Client: What is the target, and where does the binder sit?

Consultant: It is a serine/threonine protein kinase from Cystobacterineae, possibly just one domain of it. The binder, a nanobody, sits across several strands and their neighbouring loops. All structures and binding outcomes here are computed, not measured.

Client: Here are the sequences, each numbered sequentially, with no antibody scheme.

Target: MRIIKRSLLCLCGALLLTTSFGCPATGAGRVALRPDGTPGPEECPEEALKAMRYLRLSVGDSALATLDVNQTDTSPITLYDGPVESMLDEDLGPLESPTRLYGRVWTGGSQVVIRYYAAHPPGGDKVPICAVARLAKGQLKKLPGSKPGMAILEFSVAGVYTVNEFR

Starting nanobody: QVQLVETGGGLVQPGGSLRLSCTASGFSVSTVSMTWYRQAPGKQRELVAVILAYTGNTNYTDSVRGRFTISRDNTKNMVYLQMNSLKPEDTAVYYCNVEKYDSWGQGTQVTVSS

In silico complex, binder last:
């Protein structure tokens, strides 16, 4: 039986018998990419919409955040496709700083796309949200030296904006 | 109503200094992060400096680091950009911005020319 090398493989989805659970990145594989490498439309889950209404976190609420908790006080920063943890530097509606934001990064397009799916206030429960990263409501531009799967950004901060759908 | 008004721009020789001021109304500068942007002719608007609300930490674009200083005066509800060792490349319209309120001033022109 030739499965020894496959025991090191983290498999998400069907085809092979494995002993593993799904990989941490399985959620990112559900969003279809546009031809330019950006993520396509995604609905904000009803659970997140309900949580945001209950908390009075309104669509269009915004705040500055540090984009990567592991790269504080550095510029430029490097972001990779996949999960990201950001930190609010000011209150986002009722979410007080320092609330941690959990999201995903896409670097495949001409700009960086970041979508946030959850917020974790210190000492509180993690709550589902929908939010995006922007600078001045503009797109997050990549610096020269960026390549597939990774992007260099000039600043370690961006605006985080609550949304009711991902376009 | 949230409003931002920039002042202090002008014409200055290379190596000179200017202090830009941003007067805020309708909110307290102590509770939100404040940002300076600039836009040179034919260029895209770029972030220059930020001061974070709770930590007070500052960050700068690489071309101005060590020459420009962002600060705030909570009692006057103002934000400043001290610009030293000015270069012709610093010529732009400078904008004060609050990301939280999507609020911009009308800008103040800085021209660095001999």
């Amino acid at each position: 039986m030739r499965i020894i090398k496959r025991s090191l493989l983290c498999l998400c989805g069907a085809l092979l018998l494995t002993t593993s659970f799904g990989c941490p990145a399985t959620g990112a594989g559900r969003v279809a990419l546009r031809p330019d490498g950006t993520p396509g439309p995604e609905e904000c889950p009803e659970e997140a919409l309900k949580a945001m209404r209950y908390l009075r976190l309104s669509v269009g609420d915004s705040a500055l955040a540090t984009l990567d908790v592991n790269q504080t006080d550095t510029s430029p920063i490097t972001l990779y496709d996949g999960p990201v943890e950001s930190m609010l530097d000011e209150d986002l509606g009722p979410l007080e700083s320092p609330t941690r934001l959990y999201g995903r990064v896409w670097t495949g397009g001409s700009q960086v796309v970041i979508r946030y799916y959850a917020a974790h206030p210190p000492g509180g429960d993690k709550v589902p949200i929908c939010a995006v990263a922007r600078l001045a409501k503009g797109q997050l531009k990549k610096l020269p030296g960026s390549k597939p799967g990774m992007a260099i950004l000039e600043f370690s901060v961006a605006g985080v904006y609550t949304v009711n759908e991902f376009r | 109503q949230v409003q931002l008004v920039e002042t202090g721009g002008g014409l200055v020789q290379p190596g000179g200094s200017l202090r830009l001021s941003c007067t805020a109304s309708g909110f307290s500068v102590s509770t939100v992060s404040m940002t300076w942007y600039r836009q040179a002719p034919g260029k895209q608007r770029e972030l220059v400096a930020v001061i974070l609300a709770y930590t007070g930490n500052t960050n700068y674009t690489d071309s101005v680091r060590g020459r420009f200083t962002i600060s705030r005066d909570n009692t006057k509800n103002m934000v400043y950009l001290q610009m030293n060792s000015l270069k012709p490349e610093d010529t732009a319209v400078y904008y004060c911005n609050v990301e939280k309120y999507d609020s911009w001033g009308q800008g103040t022109q800085v021209t660095v020319s001999s």

What does the first trial, Glu99Ile in CDR3, do?

Consultant: The binder's Glu99 lies against the target's Leu64, Gly159 and Tyr161, hydrogen bonding to Tyr161 and, through its backbone, to Ser62. The mutant is a better predicted binder and becomes the working design. Isoleucine gives up the Tyr161 bond but keeps the other contacts. This largely nonpolar patch probably prefers a hydrocarbon to a partly buried charge.

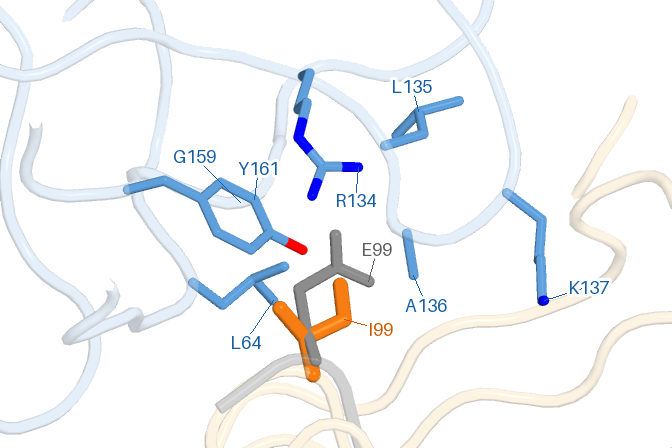
Glu99Ile near Leu64, Gly159 and Tyr161, with the old side chain gray, the new one orange and target residues blue. These views use one predicted model apiece and draw its polar contacts as dashes; only those that persist from model to model count as bonds in the text.

Client: What about Val50Thr in CDR2?

Consultant: Val50 rests against the target's Val157. With threonine, predicted binding is reduced, so valine stays. Thr50 only grazes the target's Leu64 and Val157. The shape is similar, but a hydroxyl in place of a methyl likely suits these greasy neighbours less well.

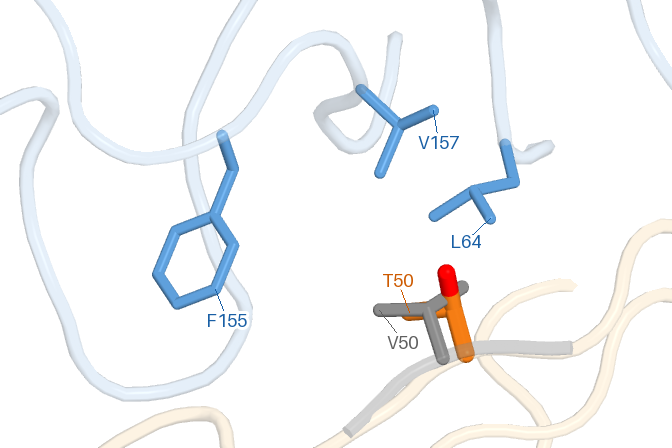
Val50Thr with the target's Leu64, Phe155 and Val157.

Client: And Asn59Gln, also in CDR2?

Consultant: Asn59 hydrogen bonds to the target's Ser75 and Ser156 and touches Phe155. Glutamine ranks better and joins the working design. It lets go of Ser75, but bonds to both the side chain and backbone of Ser156 while lying against Phe155 and Val157. The extra methylene seems to give the amide a more useful reach.

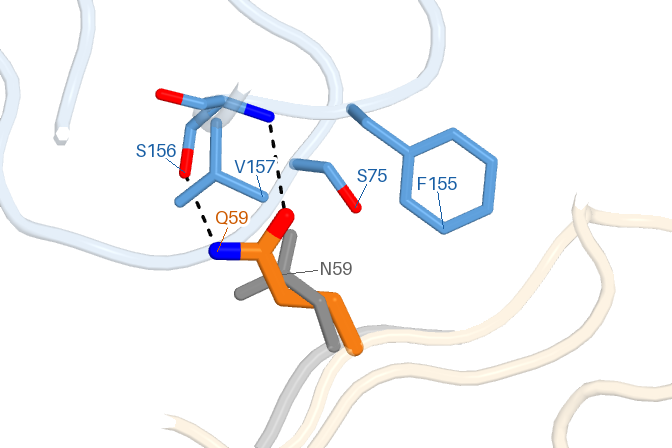
Asn59Gln with the target's Ser75, Phe155, Ser156 and Val157.

Client: What happens with Gln59Arg?

Consultant: That replaces the glutamine contacting the target's Phe155, Ser156 and Val157. The result scores far below the working design. Arginine forms a salt bridge with the target's Asp73 and keeps a Ser156 bond, but loses Val157 and the bond to the Ser156 backbone. Framework contacts with the target's Leu135 and Lys137 also go. The long side chain may unsettle the fit by more than a salt bridge repays.

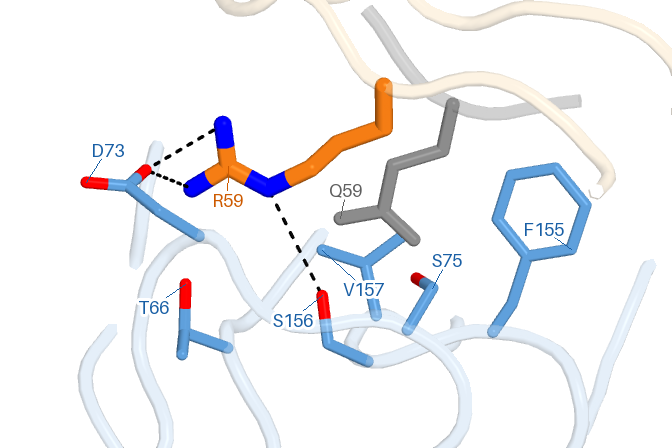
Gln59Arg with the target's Asp73, Phe155, Ser156 and Val157.

Client: How does Asn97Asp in CDR3 fare?

Consultant: Asn97 only brushes the target's Ala136. The aspartate version is a poorer predicted binder and is dropped. Both Asp97 and the binder's Asp102 form salt bridges with the target's Lys137, but the binder's Arg45, Ile99 and Trp104 lose contact with Lys137, Ala63 and Ala136 respectively. Charge pairing here may come at the expense of close packing.

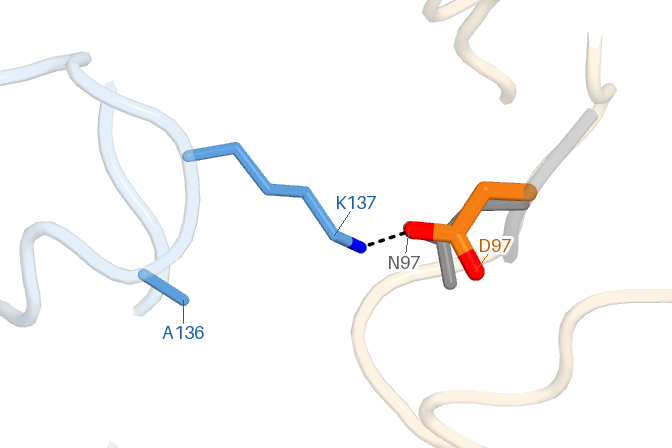
Asn97Asp with the target's Ala136 and Lys137.

Client: What about Ser33Lys in CDR1?

Consultant: Ser33 sits against the target's Leu64 and hydrogen bonds to Glu90 through both backbone and side chain. Lysine ranks far worse, so serine remains. The complex can no longer be placed reliably, leaving no new contacts to interpret. A plausible explanation is lack of room, even with an attractive acid nearby.

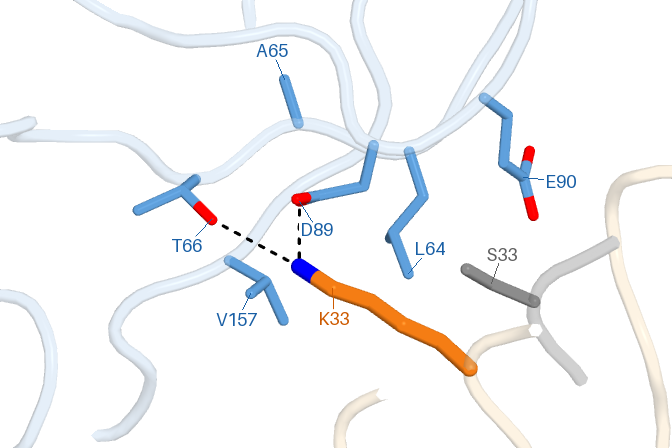
Ser33Lys with the target's Leu64, Asp89 and Glu90.

Client: And Ile99Pro?

Consultant: In the working design, Ile99 covers the target's Ala63, Leu64, Gly159 and Tyr161, with a backbone bond to Ser62. Proline reduces predicted binding and is not kept. It retains the Ser62 bond and the Leu64 contact but loses the rest. Although nonpolar, its compact ring apparently cannot span the patch.

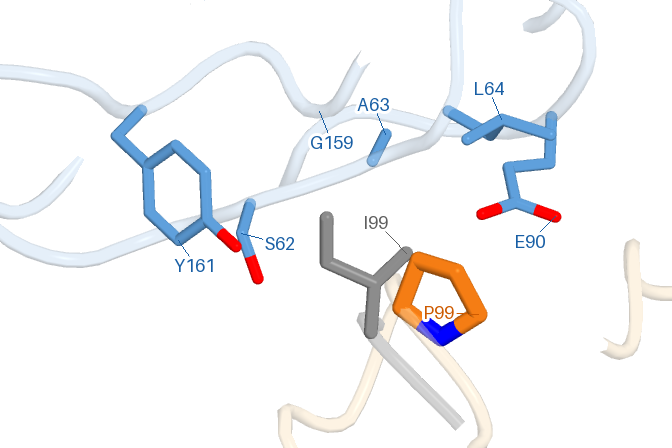
Ile99Pro with the target's Ser62, Ala63, Leu64, Gly159 and Tyr161.

Client: What does Lys100Tyr do next door?

Consultant: Lys100 makes only glancing contact with the target's Ser62, Glu90 and Asp91. The tyrosine mutant is a far poorer predicted binder, and lysine stays. The ring settles against the target's Ser62, Ala63 and Tyr161, while the binder's Ile99 loses Ser62 and Tyr161, and Val50 loses Val157. Tyrosine seems to displace its neighbour, and it also removes a positive charge near the target's acids.

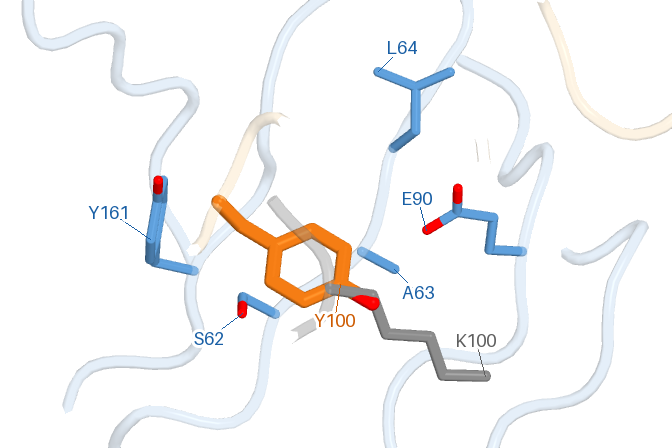
Lys100Tyr, with the old binder laid onto the new pose, near the target's Ser62, Ala63, Glu90 and Tyr161.

Client: How about Leu52Phe in CDR2?

Consultant: Leu52 touches the target's Val157. Phenylalanine scores below it and is set aside. The ring touches the same valine and finds no new partner. Elsewhere, the binder's Lys100 gains a backbone bond to Ser62 and Tyr37 loses Lys137. These contacts don't clearly explain the decline.

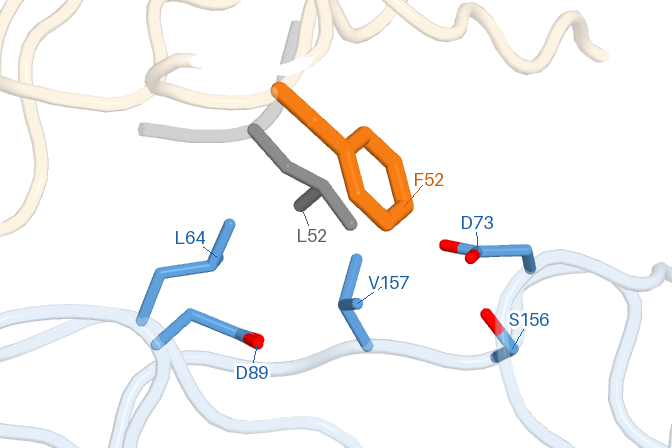
Leu52Phe with the target's Leu64, Asp89 and Val157.

Client: And Lys100Glu?

Consultant: This reverses the charge of the lysine skimming the target's Ser62, Glu90 and Asp91. Predicted binding is greatly reduced, so the working design stands. Glu100 touches Ser62 and lies close to the like-charged Glu90, while the binder's Tyr37 loses its hold on Ala136 and Lys137, and Ile99 loses Gly159. Repulsion is a likely cause. Taken with the tyrosine trial, this suggests that the positive charge matters despite the light contact.

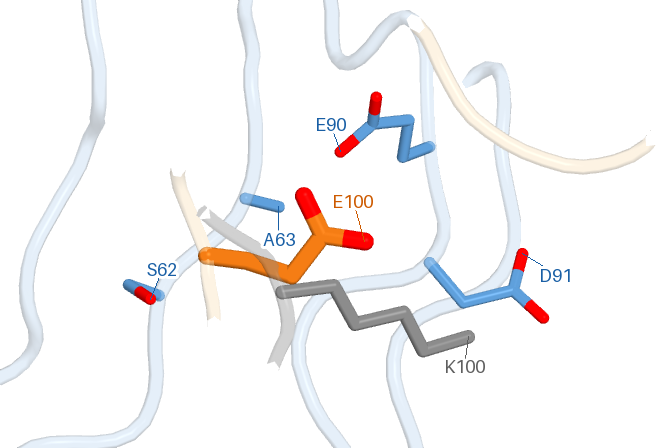
Lys100Glu with the target's Ser62, Glu90 and Asp91.

Client: What happens with Ser33Leu?

Consultant: It replaces the serine that meets the target's Leu64 and bonds to Glu90. Leucine ranks far worse and is discarded. Again, no dependable arrangement of the complex emerges. Since a charged and a nonpolar replacement fare alike, size looks like the shared problem, though losing the hydroxyl could contribute.

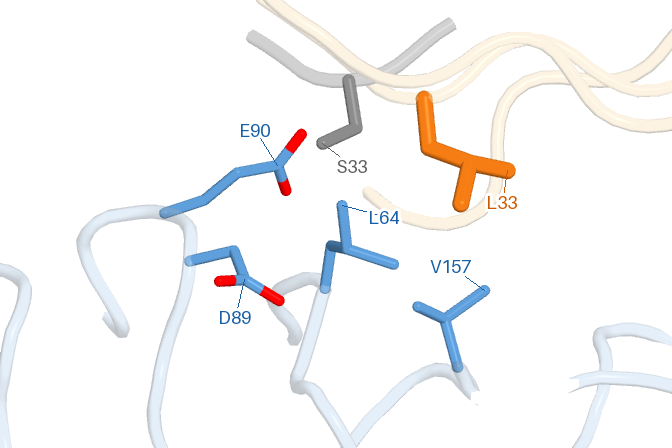
Ser33Leu with the target's Leu64, Glu90 and Val157.

Client: What about its neighbour, with Val32Ala?

Consultant: Val32 makes only faint contact with the target's Glu90. Alanine scores above it and is carried into the working design. Its contact with Glu90 is just as faint and nothing else changes, so the contacts don't explain the gain. A smaller residue might let CDR1 settle more comfortably, but that is conjecture.

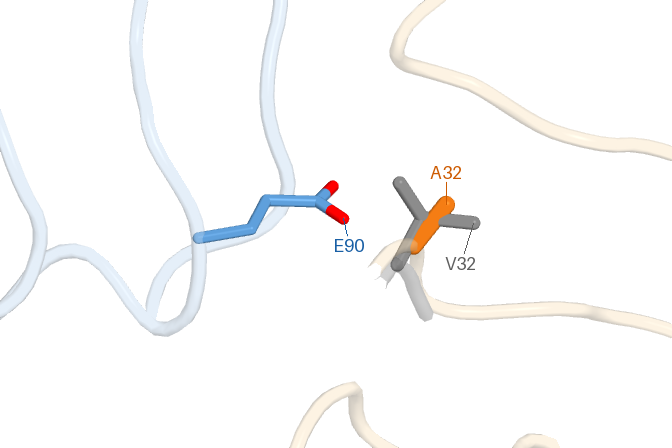
Val32Ala with the target's Glu90.

Client: And Val50Ala?

Consultant: Val50 now rests against the target's Phe155 and Val157. The alanine mutant is a poorer predicted binder, so valine is retained. Ala50 has no consistent contact with the target, although the binder's Leu52 picks up Val157. Together with threonine, this suggests that the position needs both valine's bulk and its nonpolar surface.

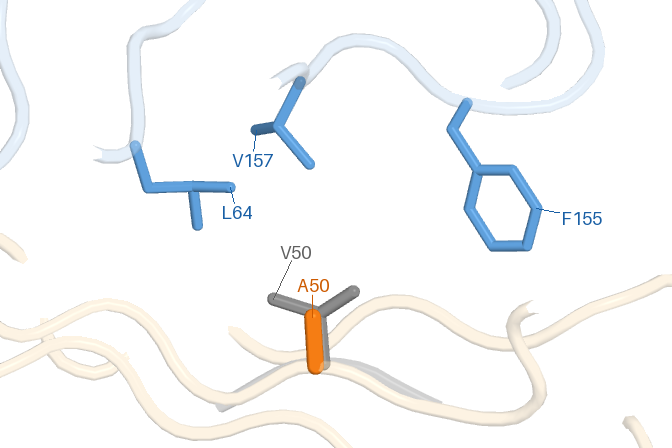
Val50Ala with the target's Leu64, Phe155 and Val157.

Client: What does Ile99Glu do in this background?

Consultant: It restores the starting residue where isoleucine contacts the target's Ser62, Ala63, Leu64, Gly159 and Tyr161. Glutamate ranks worse, and isoleucine stays. Glu99 keeps those contacts and regains the Tyr161 hydrogen bond. The binder's Tyr54 gains contact with Asp89, but Tyr37 and Arg45 lose Lys137. As in the first trial, the extra bond apparently fails to offset placing a charge on this patch.

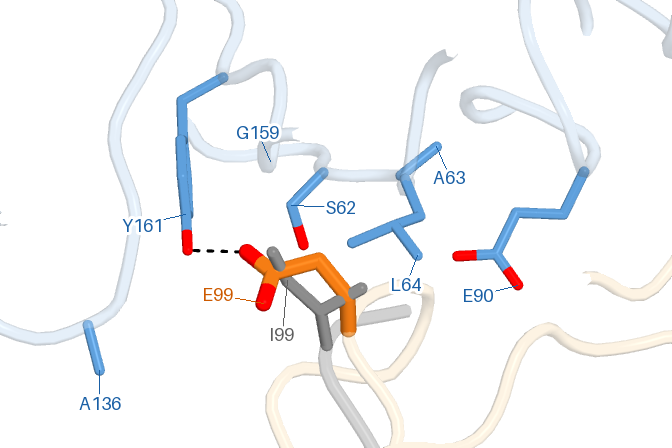
Ile99Glu with the target's Ser62, Ala63, Leu64, Gly159 and Tyr161.

Client: How does Ser33Phe fare?

Consultant: Here Ser33 touches the target's Leu64 and bonds to Glu90 through its backbone. With phenylalanine, predicted binding is sharply reduced, and serine is kept. The ring preserves both contacts and reaches the target's Val157, but the binder's Leu52 loses Asp89, and Tyr37 and Arg45 lose Lys137. The bulk probably shifts the binder, in keeping with the crowding inferred for lysine and leucine.

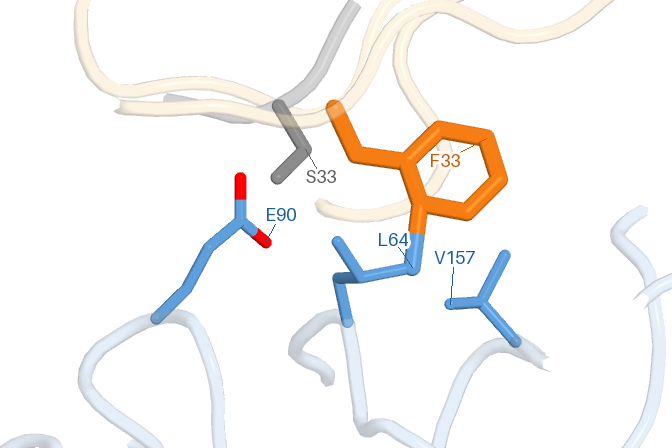
Ser33Phe with the target's Leu64, Glu90 and Val157.

Client: And Asn57Tyr in CDR2?

Consultant: Asn57 just grazes the target's Asp73. Predicted binding is essentially unchanged, so the working design keeps asparagine. Tyrosine lies against Asp73 and hydrogen bonds to the target's backbone at Asp73 and Thr74, while the binder's Gln59 loses Val157. The gain and loss may cancel.

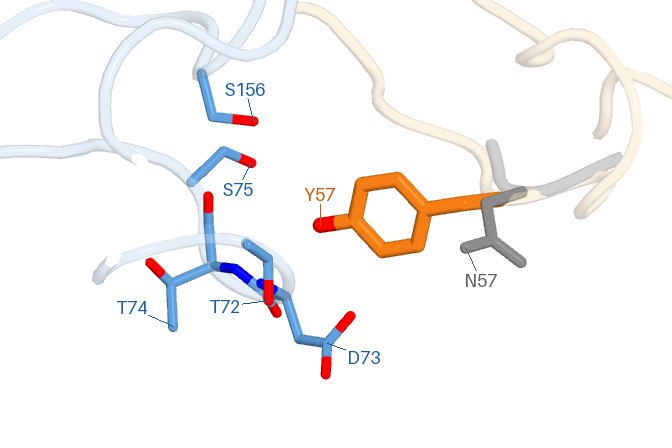
Asn57Tyr with the target's Asp73 and Thr74.

Client: Which design is best overall?

Consultant: The one carrying Val32Ala, Asn59Gln and Glu99Ile. It is a far better predicted binder than the start, with a confidently modelled interface.

Final nanobody: QVQLVETGGGLVQPGGSLRLSCTASGFSVSTASMTWYRQAPGKQRELVAVILAYTGNTQYTDSVRGRFTISRDNTKNMVYLQMNSLKPEDTAVYYCNVIKYDSWGQGTQVTVSS

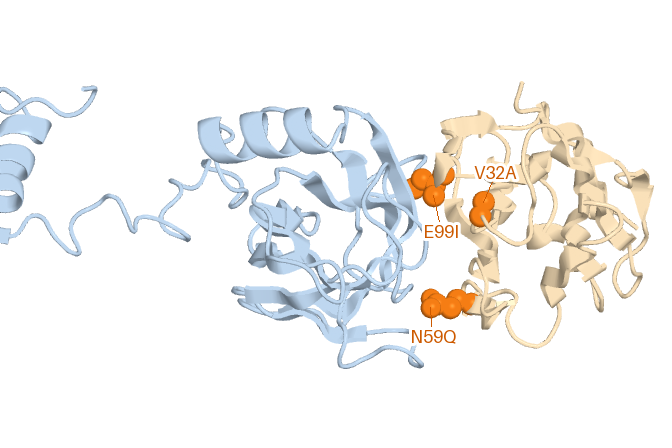
The final complex, with the target pale blue, the binder pale orange and the side chains that differ from the start as orange spheres.

Client: So what does this target want from a binder?

Consultant: The predictions favor nonpolar side chains of the right size over its strands: isoleucine at binder position 99 against the target's Ala63, Leu64, Gly159 and Tyr161, valine at 50 against Phe155 and Val157, and leucine over phenylalanine at 52. They also favor glutamine at 59 to bond with the target's Ser156, a small serine at 33 beside Leu64 and Glu90, and lysine at 100 near Glu90. Alanine is preferred to valine at 32, for unclear reasons.

The binder's framework supports the modelled interface too, though no trial mutates it. Tyr37, Arg45 and Trp104 meet the target's Ala136–Lys137 loop, Leu47 covers Leu135 and Phe155, and Thr61 and Asp62 bond to Glu154.

The predictions argue against bulk at binder position 33, an acid or proline at 99, an acid or aromatic ring at 100, and a smaller or more polar residue at 50. They also disfavor adding salt bridges, as at 59 and 97, when existing packing is lost in exchange.